A helical minibinder against RNA polymerase subunit Rpo11

The starting design is a 90-residue, four-helix minibinder that lays its second, third and fourth helices against Rpo11, a DNA-directed RNA polymerase subunit from a Thermoproteota archaeon. All structures and changes in binding are computed, and none has been checked by measurement.

Target: MEIIVKERTENSLLLTFKGIDLGFLYLLARELLENKNVTNAWARKPHFLIDEVEFFIATKEEDPLKIIDEKIKEIQNKFLKLKKDIEKIAKI

Starting design: DDDDLIEEFEEIAKEMASALKEILENGSEEAVKELLKKMDEAQEIIKNKDLPVLVRLHMMLFLFETMADAKGDDDKEEKYKFLAEFFKNN

Modelled complex:
């Protein structure tokens, strides 16, 4: 998987992904839209035969990378909770 | 080098996926221990505050895609359910 920054402003970020399914980035965009600072987010595949997905996020005031970082930290916390739940089931 | 750390993380993610598949197919206690060990290794890499946001995004997306493939195989609905669990707000 590869991530390339195509365009970045103070309040927007356009990324190109290679090696990831479009559906995963659709889910990410929809979850980011629930953040009240996110004004727009979408993913699209410019050509169905090319391994390339474009991903866009726009915000009111915050840096889009900060919004992504917050989402990553939230996901990391869920990952830690899953590990603890597995430990309990395995009685380790 | 961030590329070397990404490759290390991707290998850990593949080992986690293999362990998950073994758990689902055979219920292996050894595979559960291996999964937990690899989850710890992955977490230690991702906790690194010096990693750029997009590098950590790469790592997390690769991990969850790889784990979802192991859980759902070619069943897209199951893969999206798995990912939705981690992407949803509470």
């Amino acid at each position: 998987m590869e991530i390339i920054v195509k365009e970045r402003t103070e309040n927007s970020l356009l990324l190109t992904f290679k090696g990831i399914d479009l559906g995963f980035l659709y889910l990410l965009a929809r979850e980011l839209l629930e953040n009240k600072n996110v004004t727009n987010a979408w993913a699209r595949k410019p050509h169905f035969l090319i391994d390339e997905v474009e991903f866009f996020i726009a915000t009111k005031e915050e840096d889009p990378l900060k919004i992504i970082d917050e989402k990553i930290k939230e996901i990391q916390n869920k990952f830690l909770k899953l590990k603890k739940d597995i430990e309990k089931i395995a009685k380790i | 080098d961030d590329d070397d750390l990404i490759e290390e993380f991707e290998e850990i993610a593949k080992e986690m996926a293999s362990a998950l598949k073994e758990i689902l197919e055979n219920g292996s206690e050894e595979a559960v221990k291996e999964l937990l060990k690899k989850m710890d290794e992955a977490q230690e890499i991702i906790k690194n505050k010096d990693l750029p946001v997009l590098v950590r995004l790469h790592m997390m997306l690769f991990l969850f895609e790889t784990m979802a493939d192991a859980k759902g195989d070619d069943d897209k609905e199951e893969k999206y359910k798995f990912l939705a669990e981690f992407f949803k707000n509470n």

Helix 2 follows the target's last helix, helix 3 covers a nonpolar patch around target Ile3, Phe17 and Ile72, and helix 4 lies over target Phe24 and Leu27. Below, edited residues are the binder's, and the partners they touch are the target's.

1. The first mutant has arginine in place of Glu65, which touches Ile20, Asp21 and Phe24, and tryptophan in place of Phe86, which meets Lys78 and Leu82. Against the target, it is predicted to perform on par with the running best. Arg65 hydrogen-bonds to the Gly19 backbone and Trp86 trades Leu82 for Phe79, apparently an even exchange. Neither edit is kept.

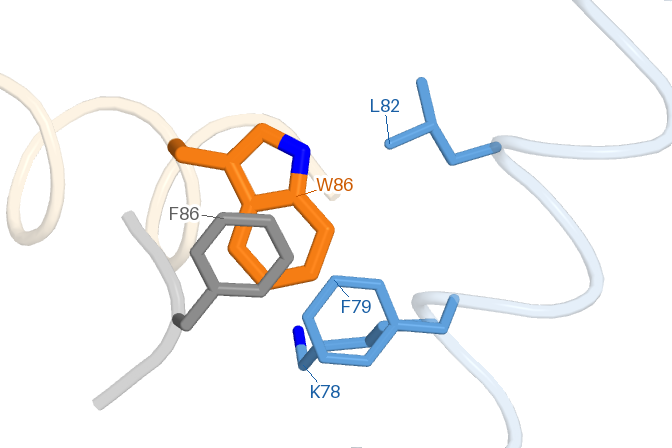
Tryptophan in place of Phe86 near target Lys78, Phe79 and Leu82, with the old binder laid onto the new pose (old side chain gray, new orange, target blue). Dashes in these pictures mark polar contacts in a single prediction; the text follows the consensus of the predictions, so the two can differ.

2. Asparagine goes in place of Leu61, which lies against Met1, Phe17 and Ile20, and arginine again in place of Glu65. Here the edits sharply lower predicted binding. Asn61 loses Met1 and Phe17. Since the previous mutant tolerates Arg65, the likelier cause is a polar amide in a nonpolar pocket.

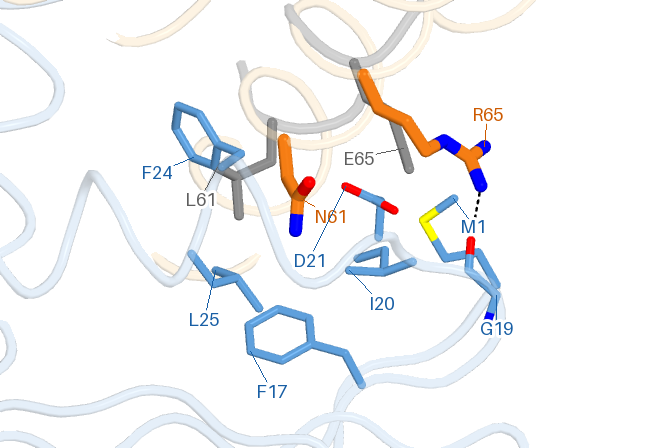
Asparagine in place of Leu61 and arginine in place of Glu65, near target Met1, Phe17, Ile20 and Asp21.

3. This mutant has phenylalanine in place of Ile46, which touches Gln76, and serine in place of Asn89, whose backbone bonds to Glu31. With these edits, modelled binding appears enhanced. Phe46 reaches Ile72, while Ser89 adds hydrogen bonds to Glu31 and Lys71. Either could contribute, and both are carried forward.

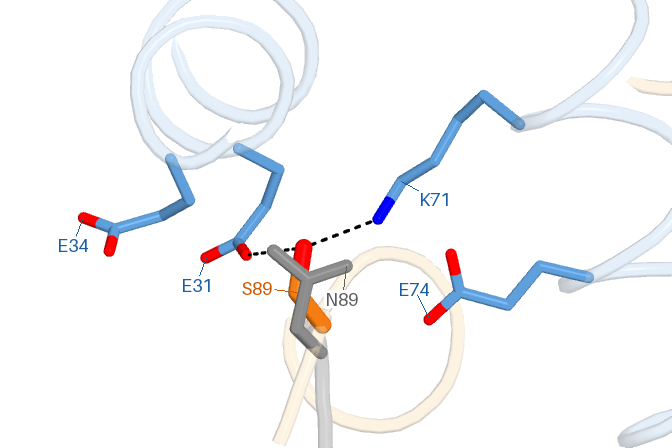
Serine in place of Asn89, near target Glu31 and Lys71.

4. Valine goes in place of Ile23, which has no lasting target contact, and isoleucine in place of Leu54, which rests on Leu15 and Leu65. The mutant is predicted to outperform the running best. Ile54 additionally reaches Ile3 and Val5, suggesting that its branching suits the target's strands, though Val23 could act through the binder's fold. Both edits stay.

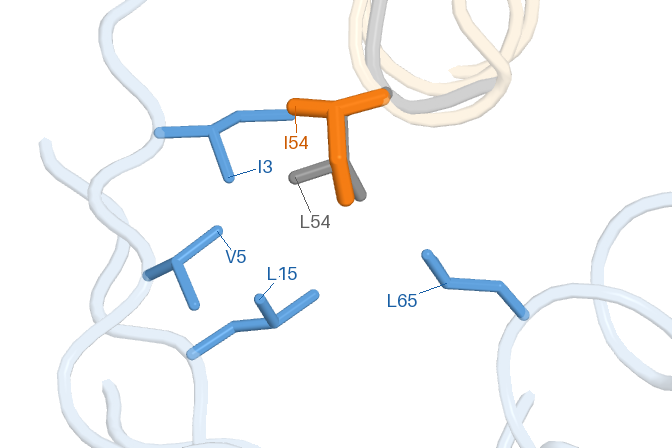
Isoleucine in place of Leu54, among target Ile3, Val5, Leu15 and Leu65.

5. The edits are lysine in place of Glu10, which grazes Met1; alanine in place of Met60, which touches Ile75; and glutamine in place of Phe87, which covers Leu27, Leu28 and Ile75. Together they greatly lower computed binding. Lys10 gains a hydrogen bond to the Met1 backbone, but Ala60 and Gln87 both let go of Ile75, and Gln87 also loses Leu27. The lost nonpolar cover probably outweighs the new bond.

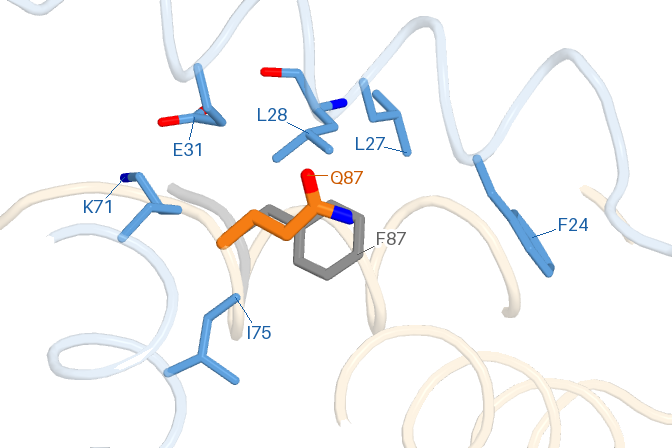
Glutamine in place of Phe87, near target Leu27, Leu28 and Ile75.

6. Alanine goes in place of Leu35, which brushes Ile86, and phenylalanine in place of Leu36, which meets Ile86 and Glu87. In their presence, predicted binding appears much diminished. Phe36 adds Lys83 and Ile92, yet Ala35 makes no lasting contact and binder Met39 loses Leu82 and Ile86. Helix 2 may sit less well, perhaps for want of Leu35's support.

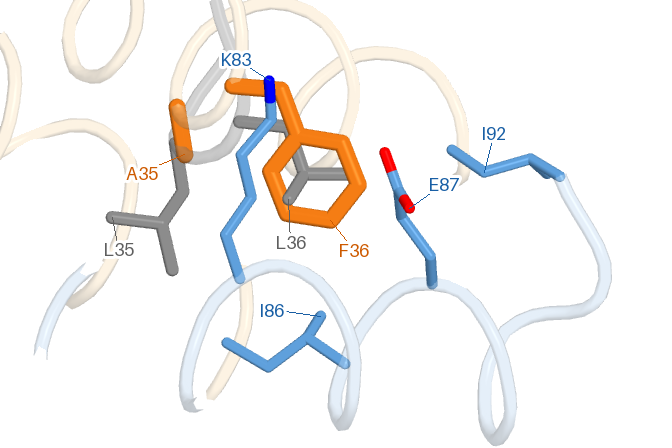
Phenylalanine in place of Leu36 and alanine in place of Leu35, near target Lys83, Ile86 and Ile92.

7. This mutant has alanine in place of Val32, which skims Ile86 and Ala90, and tryptophan in place of Phe46, which lies on Ile72 and Gln76. It performs better than the running best in the prediction. Ala32 settles against Ile89 and Ala90, and Trp46 extends to Ile75 and Phe79. The small residue may let the helices approach while the large one fills a gap. Both are adopted.

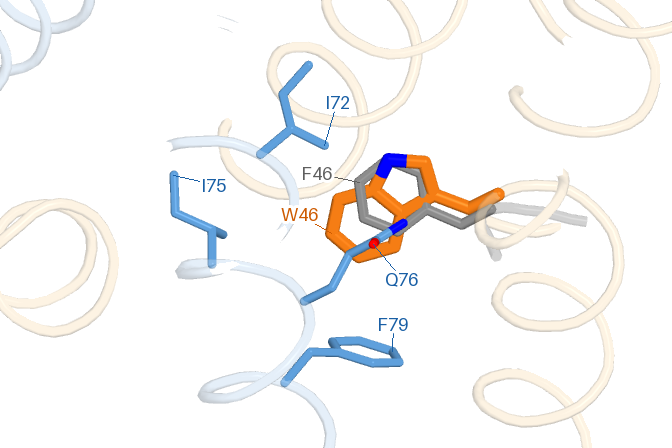
Tryptophan in place of Phe46, against target Ile72, Ile75, Gln76 and Phe79.

8. Glutamate goes in place of Gln43, which touches Leu80, and tyrosine in place of Leu83, which rests on Phe24 and Leu27. Here the pair lowers expected binding. Glu43 forms a salt bridge with Lys83 and Tyr83 keeps the leucine's partners, but binder Trp46 loses Ile72 and Ile75. An exposed ion pair may be poor compensation for disturbed packing.

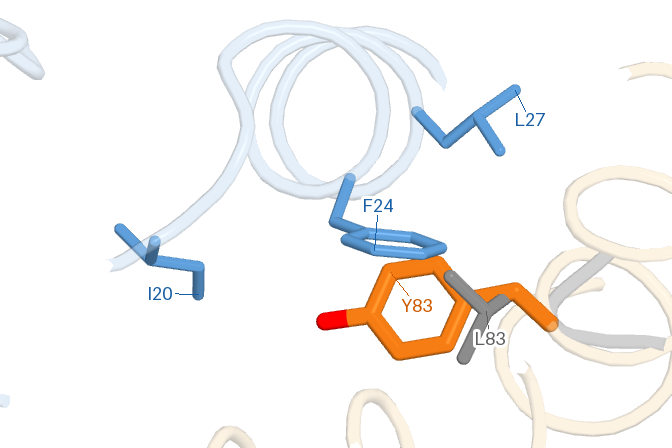
Tyrosine in place of Leu83, near target Phe24 and Leu27.

9. The edits are methionine in place of Ile54, on the patch around Leu15 and Leu65; aspartate in place of Arg56, salt-bridged to Asp69; and leucine in place of Phe64, which touches Ile75 and Phe79. Modelled binding appears unaffected. Met54 loses Leu65, Leu64 loses Phe79, and Asp56 faces a like charge in Asp69. A new hydrogen bond from binder Gln43 to Lys83 hardly explains this tolerance, and the running best stands.

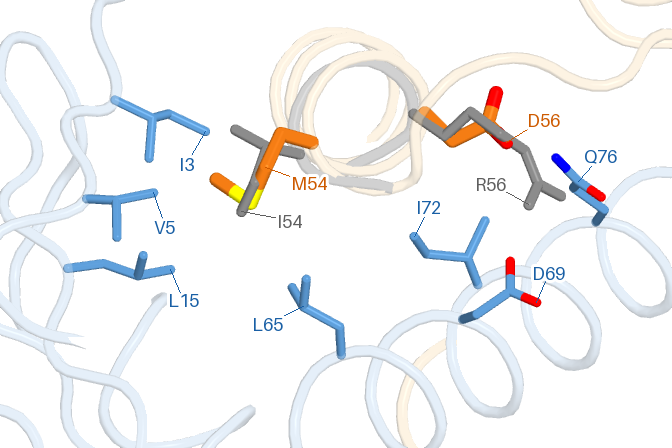
Methionine in place of Ile54 and aspartate in place of Arg56, near target Leu15, Leu65 and Asp69.

10. Phenylalanine goes in place of Gln43, beside Leu80, and alanine in place of Leu83, on Phe24 and Leu27. The mutant is predicted to match the running best. Phe43 spreads over Gln76, Phe79 and Leu80, while Ala83 gives up Leu27, so a gain may cancel a loss. Neither edit is retained.

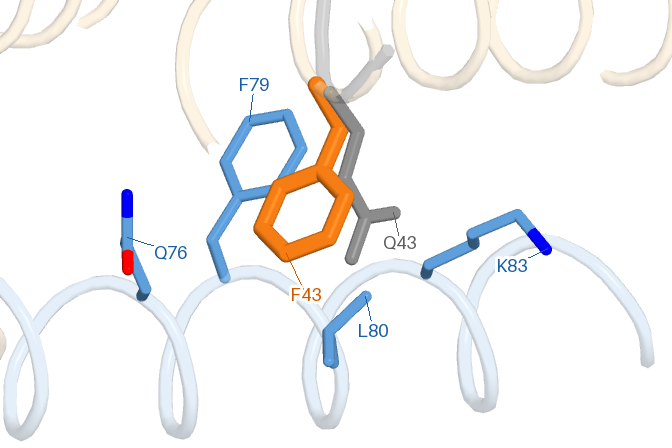
Phenylalanine in place of Gln43, near target Gln76, Phe79 and Leu80.

11. This mutant has phenylalanine in place of Leu61, set among Met1, Phe17, Ile20 and Leu25, and tyrosine in place of Phe87, over Leu27, Leu28 and Ile75. These edits lower predicted binding. Both residues keep their partners and Phe61 adds Leu28, but binder Ser89 loses a hydrogen bond to Glu31. Crowding at 61 or a poorly accommodated hydroxyl at 87 could be responsible.

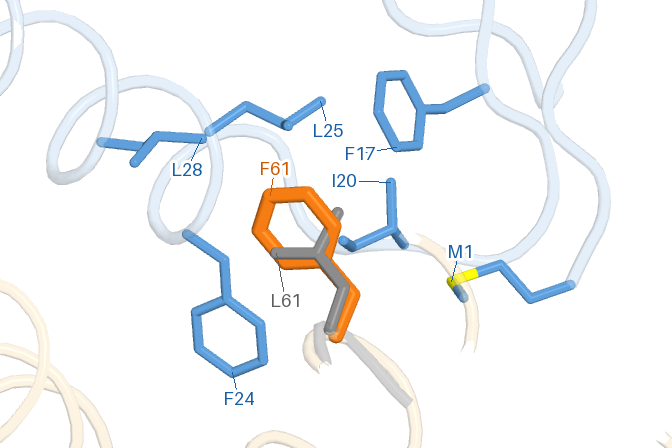
Phenylalanine in place of Leu61, among target Met1, Phe17, Ile20, Leu25 and Leu28.

12. Asparagine goes in place of Phe62, which lies against Met1, and phenylalanine in place of Leu83, on Phe24 and Leu27. In their presence, computed binding appears diminished. Asn62 only grazes Met1, and Phe83 loses Leu27. Both mutants with a ring at 83 fare worse, hinting at limited room, although each carries another edit.

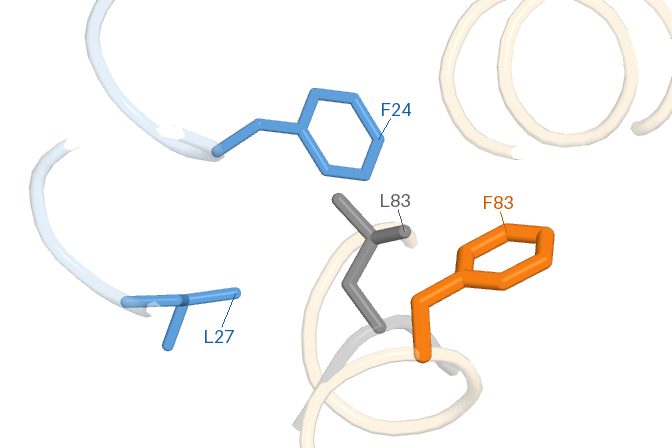
Phenylalanine in place of Leu83, near target Phe24 and Leu27.

13. The edits are phenylalanine in place of Gln43, beside Leu80; valine in place of Phe64, on Ile75 and Phe79; and leucine in place of Phe87, on Leu27, Leu28 and Ile75. The mutant is expected to perform better than the running best. Phe43 again covers Gln76, Phe79 and Leu80, while Val64 and Leu87 leave Ile75 and meet Phe24. Smaller nonpolar side chains may fit around that ring more easily. All three are carried forward.

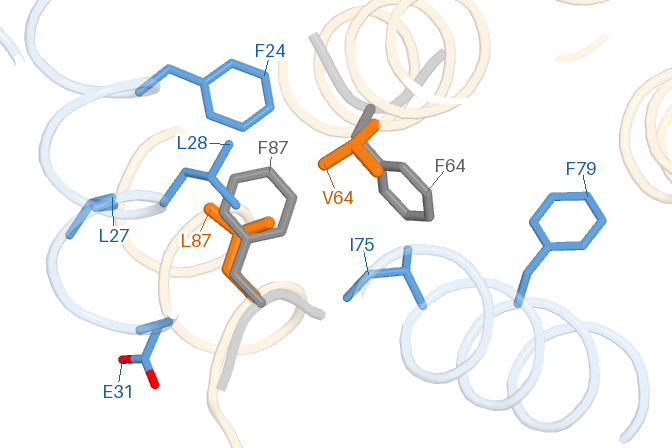
Leucine in place of Phe87 and valine in place of Phe64, near target Phe24, Leu27, Leu28 and Ile75.

14. This mutant has leucine in place of Met67, which touches Phe79; phenylalanine in place of Leu87, on Phe24, Leu27 and Leu28; and asparagine in place of Ser89, which bonds to Glu31 and Lys71 and touches Glu34. Here the edits lower modelled binding. Phe87 adds Glu31 and Ile75, but Leu67 scarcely reaches Phe79, and Asn89 keeps the hydrogen bonds while losing Glu34. These losses may outweigh the ring's wider reach.

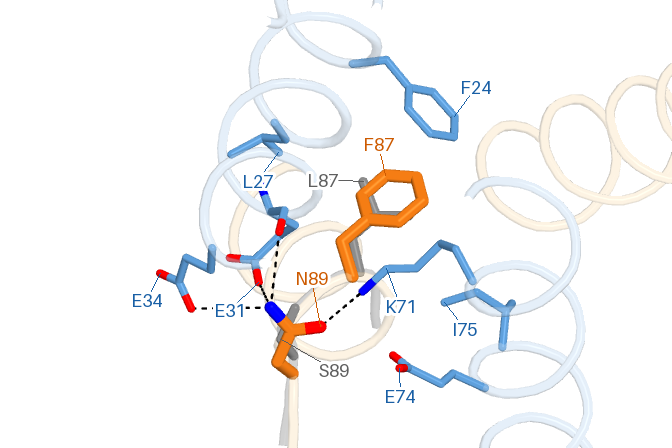
Phenylalanine in place of Leu87 and asparagine in place of Ser89, near target Phe24, Glu31, Glu34 and Lys71.

15. Isoleucine goes in place of Glu65, which touches Phe24, and glutamine in place of Asn90, which skims Glu74 and Lys78. Predicted binding appears unchanged. Ile65 adds Ile20 and the Gln90 backbone bonds to Glu74, but binder Leu61 and Val64 lose Phe24. Contact seems merely redistributed, and the running best stands.

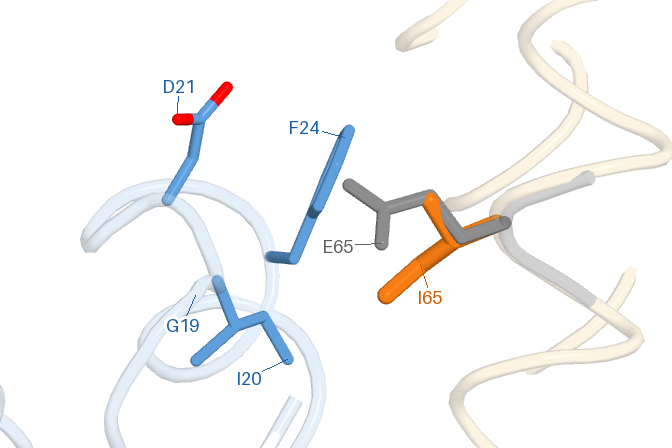
Isoleucine in place of Glu65, near target Ile20 and Phe24.

16. The edits are methionine in place of Glu29, beside Ala90 and Lys91; tyrosine in place of Leu36, on Lys83, Ile86, Glu87 and Ile92; and isoleucine in place of Trp46, which spans Ile72 to Phe79. The mutant is predicted to perform on par with the running best. Met29 keeps the same partners, Tyr36 loses Ile86, and Ile46 only brushes Gln76. The contacts leave this outcome unexplained, but it suggests that a ring is neither essential at 46 nor always harmful at 36. None is kept.

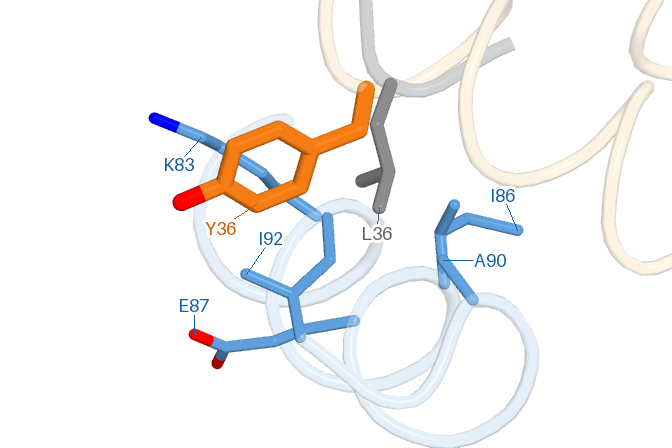
Tyrosine in place of Leu36, near target Lys83, Ile86, Glu87 and Ile92.

The best design overall is mutant 13, predicted to bind far better than the start through a confidently modelled interface. It carries Val23, Ala32, Phe43, Trp46, Ile54, Val64, Leu87 and Ser89.

Final design: DDDDLIEEFEEIAKEMASALKEVLENGSEEAAKELLKKMDEAFEIWKNKDLPVIVRLHMMLFLVETMADAKGDDDKEEKYKFLAEFLKSN

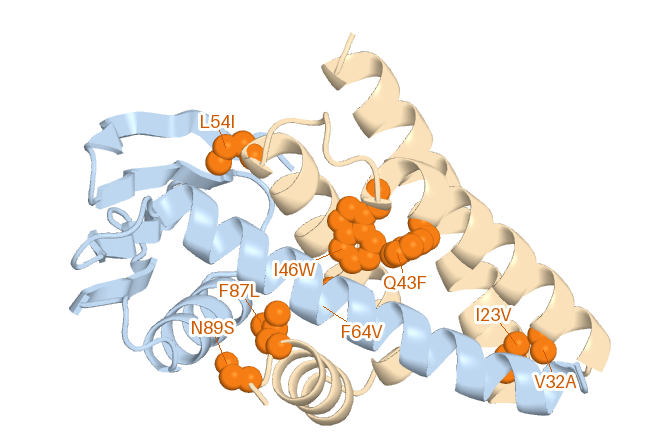
The final complex, with the target pale blue, the binder pale orange and side chains that differ from the start as orange spheres.

The predictions favor a mostly nonpolar binder face with carefully sized side chains, though every preference rests on edits made in combination. Along the target's last helix, they favor a small residue at binder position 32, leucines at 35 and 36, and methionines at 39 and 67 against target Phe79. Rings at 43 and 46 extend that cover, although the one at 46 appears replaceable. Over the target's strands and the neighboring patch, the favored binder residues are Ile54, Met60 and Leu61. Around target Phe24, modest aliphatic side chains suit binder positions 64, 83 and 87, while Ser89 supplies hydrogen bonds to target Glu31 and Lys71.

Binder position 65 accepts varied chemistry, and the salt bridge from binder Arg56 seems dispensable. The predictions disfavor mutants with polar side chains at 61, 62 or 87, rings at 61 or 83, or alanine at 35 or 60.